Target, an Hsp20/alpha crystallin family protein from Thermoprotei: MSTLEYVQILAFCEATRLEEVQYFRRLSALYAVEAMGESIAEEVINTLAQVQREIERTFRDLWTKIASERPIQLGTWEPPADVIDRDDEVVIYVDVPGFSKDDIRVRVTEDSVEVRAERREEREVEGRYVIRQRVRESLYKKIELPVKVRPEQARARLENGVLEIRIPKSEVAREVQVVVE

Starting nanobody: QVQLQESGGGLVQPGGSLRLSCAASGFTFSSYYMSWVRQAPGEGREWVSYINYRGDYTYYADSVKGRFTIARDNVKNTLYLLMDSLKSDDTAVYYCARTEIWITGDRLTLEADVWGQGTQVTVSS

Predicted starting complex, target first:
Amino acid sequence: MSTLEYVQILAFCEATRLEEVQYFRRLSALYAVEAMGESIAEEVINTLAQVQREIERTFRDLWTKIASERPIQLGTWEPPADVIDRDDEVVIYVDVPGFSKDDIRVRVTEDSVEVRAERREEREVEGRYVIRQRVRESLYKKIELPVKVRPEQARARLENGVLEIRIPKSEVAREVQVVVE
Amino acid sequence: QVQLQESGGGLVQPGGSLRLSCAASGFTFSSYYMSWVRQAPGEGREWVSYINYRGDYTYYADSVKGRFTIARDNVKNTLYLLMDSLKSDDTAVYYCARTEIWITGDRLTLEADVWGQGTQVTVSS
């Protein structure tokens, strides 16, 4: 853990006013004083290094607990997508693993597509979570289209966790494809 | 700040005509599909007609096809519904609606995110 990362963790902890964090902040300051005193006996240096390792382990354990109780992503997950510009239509693929078609809603405009999905049910589980990393409660992807399309003729299909969206181009879009010569 | 305001409703005899208007403000009118939706007393809402951004694609419910004409003026930010050959069954509150195109499951659906207050149309002998 770099000194900058260490300082960032301490700043976060100070902002939350946790009593344990105040203790760790004081120990980090002691370490900085030790680093300035090169004449300190080797046993003192080794003891301070051991204390530092214990502090770092405690912070790492606490941080891991906080992260495991939160979704890995802050806010809504943004899935990867492909946009293919064909002669007469635009084809869009969006990865939506773990979502059924009833969980997914797609908003279509003449120049954009918005994909939203939310899980509607959370299963009760027997036992206790040891690792919980599949908490993806929602996804959102907004895609700007390269050409204008006809939203009322859009269609979608979900297969193997991939959402396929096909939208015919507007007849006006032909003129947009003629780039300045 | 986004607003839709209908006008032009009223009382008319069967076979008569009315023109409804909807003034839009607070958004880029030409970037949205627009709809007319009606609700008869004691009934659910019925999508009467919708029109695309430029006005070159229109849809009409079977109950009004051939009698109603939807149009838009993107310079004046106004949506219109010309209603001809009115019947008593056309009695309803008519709403102007800013419309979004959605795909839910494998079906294309219309959803309105902004509604006007509505204008009453009454067809009575």

The site comprised the target strand Ile104–Val108, flanked by Lys101 and Glu110, and the segment Pro151–Ala156. In the binder's CDR3, Ile101 and Ile103 formed backbone hydrogen bonds with target Val108 and Val106, while Glu100, Asp106 and Glu111 formed salt bridges with target Arg107, Lys101 and Arg105, respectively. Numbering is sequential along each chain and follows no antibody scheme. All structures and binding outcomes were computed, and none was tested experimentally.

Trial 1, Y50R/I101Y, replaced binder Tyr50, which had no stable contact, and Ile101, which lay against target Pro151. Predicted binding was greatly reduced. No reliable pose emerged, possibly because tyrosine crowded the backbone pairing, although the arginine may have contributed.

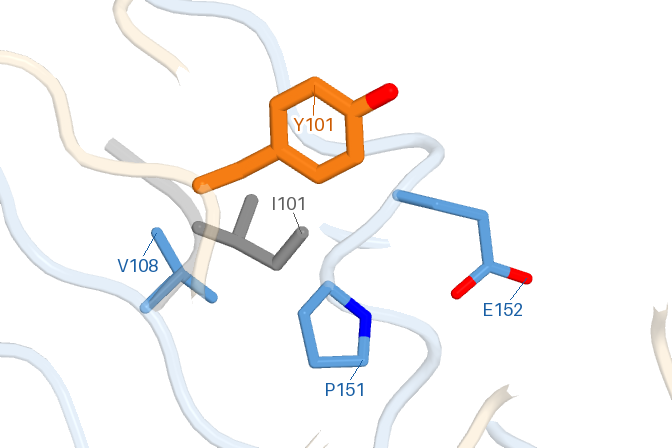
I101Y overlaid on the earlier pose near target Val108, Pro151 and Glu152, with the old side chain gray, the new orange and target residues blue. Here and below, any dashes link polar atoms that lie close in one sampled model; the text follows the consensus of the predictions, so the two can differ.

Trial 2, T104Y/G105F, altered two CDR3 residues that only grazed the target around Ile104. The calculation strongly disfavored it and could not place the binder confidently. Two aromatic rings may have been too bulky for this turn.

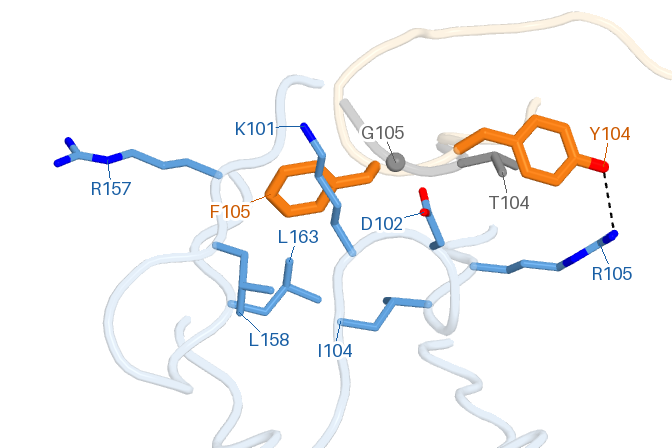
T104Y/G105F near target Lys101, Asp102, Ile104 and Arg105.

Trial 3 introduced Y33S/Y53H/Y57L/L108I. Binder Tyr33, Tyr57 and Leu108 had touched target Glu152, and binder Tyr53 had hydrogen-bonded to the backbone of target Glu110. A large predicted loss followed. The pose was uncertain, and no single substitution could be blamed.

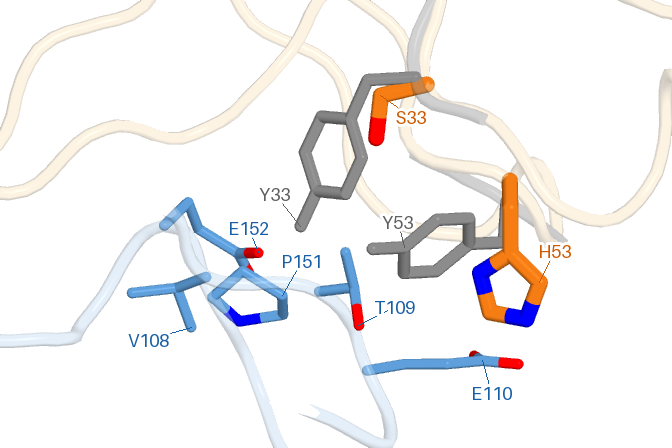
Y33S/Y53H overlaid on the earlier pose near target Glu110, Pro151 and Glu152.

Trial 4, Y53H/G105Y, changed the tyrosine resting on target Thr109, Glu110 and Pro151 and the glycine near target Lys101. The modelled interface deteriorated sharply, leaving no dependable pose. As in trial 2, a ring replacing binder Gly105 may have restricted CDR3.

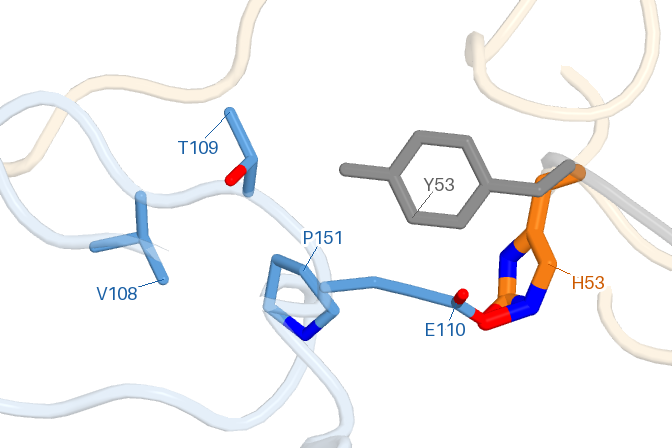
Y53H beside target Thr109, Glu110 and Pro151.

In trial 5, Y33G/R107Q removed a CDR1 ring that contacted target Pro151 and Glu152 and replaced binder Arg107, which had no lasting contact. Predicted binding was improved, and the variant became the incumbent. Neither new residue engaged the target, but binder Ser31 and Asn52 gained hydrogen bonds to target Glu110 and Glu152, respectively, while binder Tyr53 lost its bond to Glu110. The loops may have resettled.

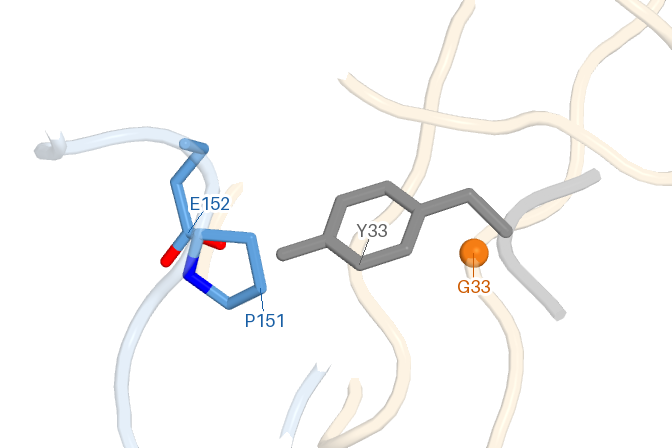
Y33G beside target Pro151 and Glu152.

Trial 6 tested D56P/T104D. Binder Asp56 had formed a salt bridge with target Arg150 while close to the like-charged Glu152, and binder Thr104 had hydrogen-bonded to target Arg105. The pair was heavily disfavored. No credible pose remained; proline may have distorted CDR2, or aspartate may have fitted poorly.

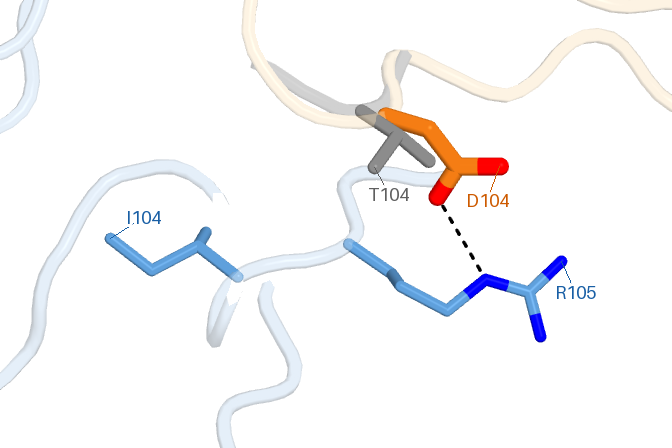
T104D beside target Ile104 and Arg105.

Trial 7 combined G33Y/N52S/Y53S/T104E. In the binder, Gly33 had lacked contacts, Asn52 had bonded to target Glu152, Tyr53 had touched target Glu110, Val149 and Pro151, and Thr104 had bonded to target Arg105. The modelled interface improved, and all four were carried forward.

The restored Tyr33 lay against target Glu110 and Pro151 and hydrogen-bonded to Glu152. Binder Ser52 made no stable contact, but Tyr50 now reached target Glu152, Ser53 bonded to target Glu110, and Glu104 formed a salt bridge with target Arg105. Charge pairing and a less crowded CDR2 plausibly helped, though their effects were not separated.

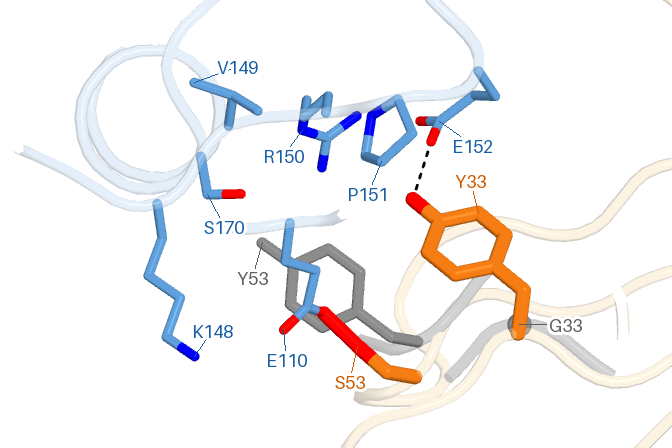
G33Y/Y53S near target Glu110, Pro151 and Glu152.

Trial 8, Y57L/I101H, replaced two residues touching target Glu152, the isoleucine also touching Pro151. The predicted loss was large. Both replacements kept those contacts, but binder Tyr50 lost target Glu152 and binder Trp102 lost target Arg116. These modest changes did not readily explain the result.

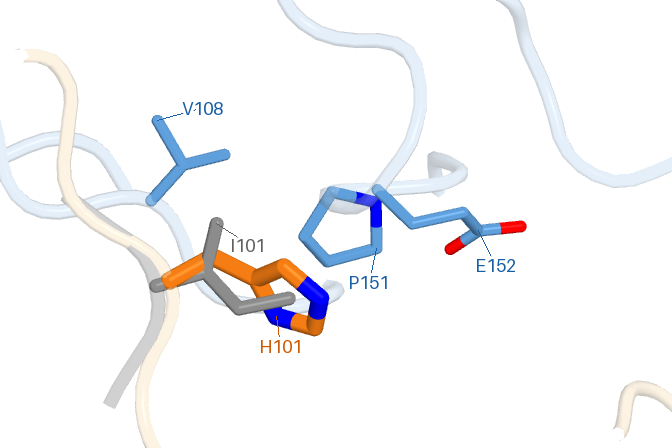
I101H beside target Val108, Pro151 and Glu152.

Trial 9 applied S52G/R54D/E100G/E104S. Binder Ser52 and Arg54 had made little or no contact, whereas the glutamates had paired with target Arg107 and Arg105. Predicted binding fell steeply, and the binder had no well-defined placement. Removing two salt bridges and adding an acid near target Glu110 probably spoiled the charge match.

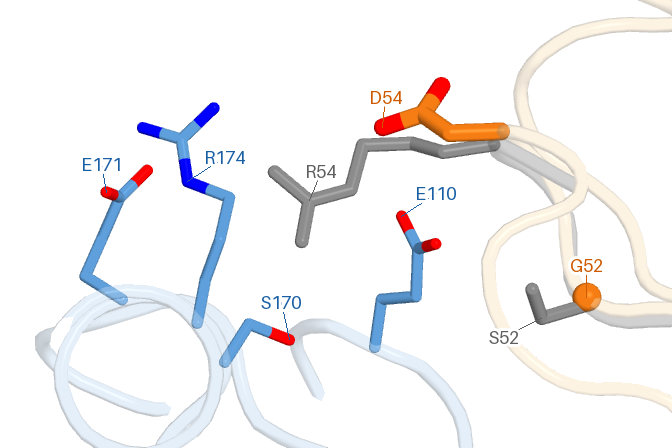
S52G/R54D overlaid on the earlier pose near target Glu110, Ser170 and Glu171.

Trial 10, I103Y/E104S, changed the isoleucine seated against target Val106 and Ala154–Ala156 and the glutamate paired with target Arg105. It was strongly disfavored. Binder Tyr103 kept the strand pairing and hydrogen-bonded to the target backbone at Pro151, Glu152 and Ala154, but no longer packed against Val106, Arg155 or Ala156. The serine only brushed target Arg105. The added hydrogen bonds apparently did not offset the lost packing and salt bridge.

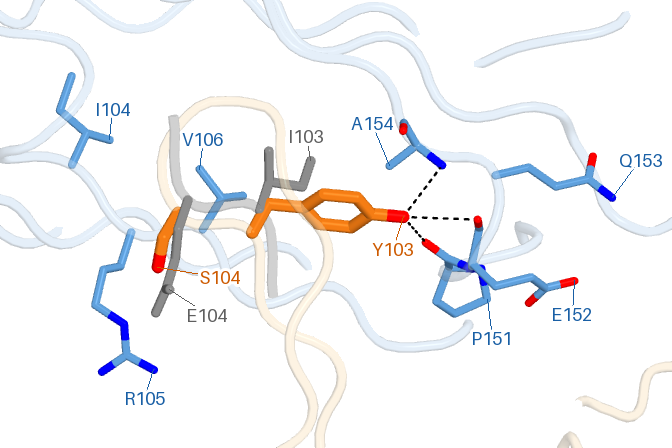
I103Y/E104S near target Arg105, Val106 and Pro151–Ala154.

In trial 11, Y50R/S53G replaced the tyrosine touching target Glu152 and the serine bonded to target Glu110. The modelled interface deteriorated markedly. The arginine formed a salt bridge with Glu152 and the glycine backbone bonded to Glu110, but other contacts shifted, with binder Asp56 losing target Arg150 and binder Tyr57 leaving target Glu152. Rearranging CDR2 may have cost more than the new bridge supplied.

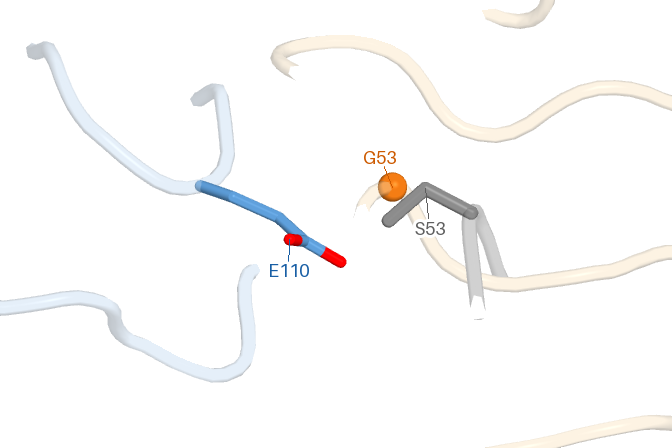
S53G beside target Glu110.

Trial 12, Y32N/A112G, altered a CDR1 and a CDR3 residue, neither in sustained contact with the target. The calculation favored the variant, which became the incumbent. The new residues made no stable contacts either, so the contacts left the gain unexplained; an effect on loop conformation was possible.

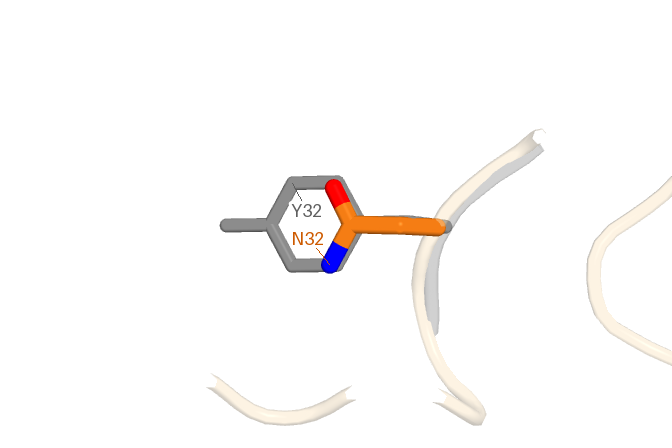
Y32N, with no target residue close enough to draw.

Trial 13, Y33L/I103F, replaced the tyrosine contacting target Glu110, Pro151 and Glu152 and the isoleucine nestled among target Val106, Val108 and Ala154–Ala156. Predicted binding was much reduced, with no trustworthy pose. Phenylalanine may have been too large, and leucine could not supply the tyrosine's hydrogen bond.

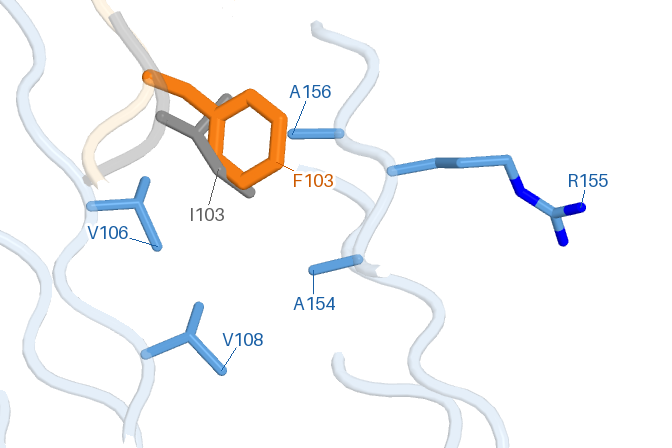
I103F among target Val106, Val108 and Ala154–Ala156.

Trial 14, W102H/I103L, changed the same isoleucine and the tryptophan spanning target Arg105–Arg107 and Arg116. The result was a predicted loss, milder than the preceding one. Histidine retained only target Arg107, while leucine kept the backbone bond but lost target Val108 and Ala156. Reduced packing was the likely cause.

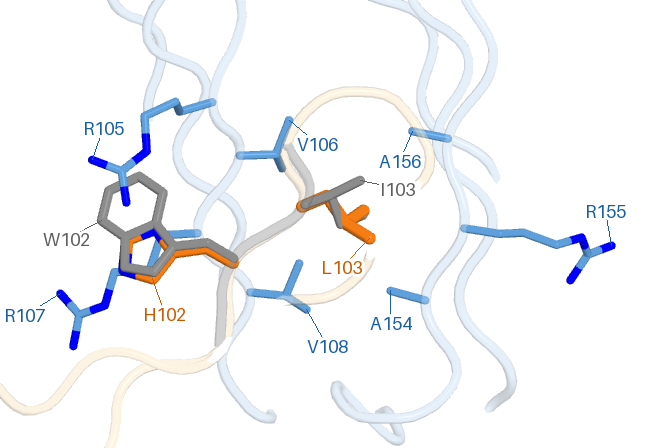
W102H/I103L near target Arg105–Val108 and Ala154–Ala156.

Trial 15, Y33K/E100D, replaced the tyrosine bonded to target Glu152 and the glutamate paired with target Arg107. The modelled interface deteriorated substantially. Aspartate kept the salt bridge without the packing, and lysine merely skimmed target Val108 and Thr109. A new hydrogen bond from binder Tyr50 to target Glu152 seemingly could not compensate.

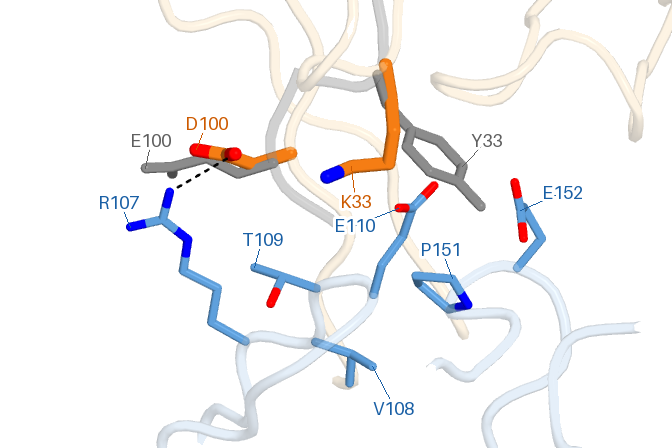
Y33K/E100D near target Arg107–Glu110, Pro151 and Glu152.

Trial 16, S53Y/E104T, restored the starting residues at positions contacting target Glu110 and Arg105. The calculation strongly disfavored it. Tyrosine hydrogen-bonded to target Glu110 and Ser170, but threonine scarcely reached Arg105, and binder Ile103 lost packing against target Val106 and Val108. A loosened CDR3 probably outweighed the added bond.

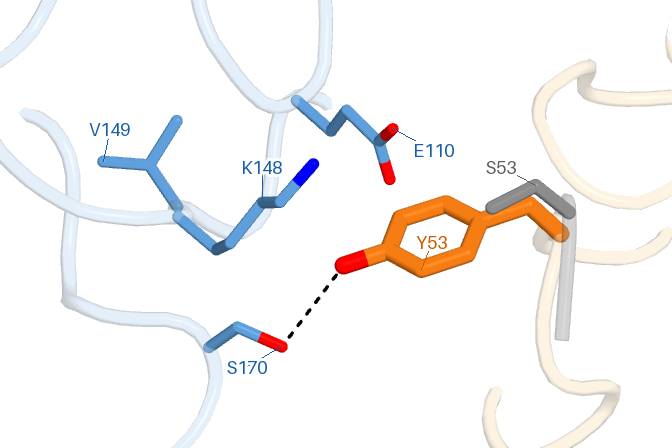
S53Y near target Glu110, Lys148, Val149 and Ser170.

The best design was the incumbent from trial 12, carrying Y32N/N52S/Y53S/T104E/R107Q/A112G. Its interface was modelled with confidence, and predicted binding was greatly improved over the start.

Final sequence: QVQLQESGGGLVQPGGSLRLSCAASGFTFSSNYMSWVRQAPGEGREWVSYISSRGDYTYYADSVKGRFTIARDNVKNTLYLLMDSLKSDDTAVYYCARTEIWIEGDQLTLEGDVWGQGTQVTVSS

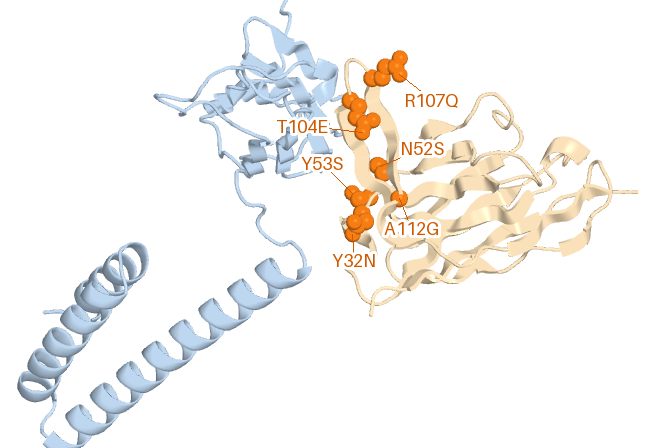
The final complex, with the target pale blue, the binder pale orange and side chains differing from the start as orange spheres.

Overall, the predictions favored a CDR3 paired with the target backbone at Val106 and Val108, with isoleucines at binder positions 101 and 103 and the broad ring of Trp102 between them. Acidic binder residues Glu100, Glu104, Asp106 and Glu111 matched target Arg107, Arg105 and Lys101. Binder Tyr33, Tyr50 and Tyr57 surrounded target Glu152, and the small, polar Ser53 bonded to target Glu110.

The calculation disfavored variants with rings at binder positions 101, 103 or 105, arginine at 50, or shorter replacements for Glu100 and Glu104, although each came with other substitutions. New polar contacts did not ensure a predicted gain when existing packing or salt bridges were lost.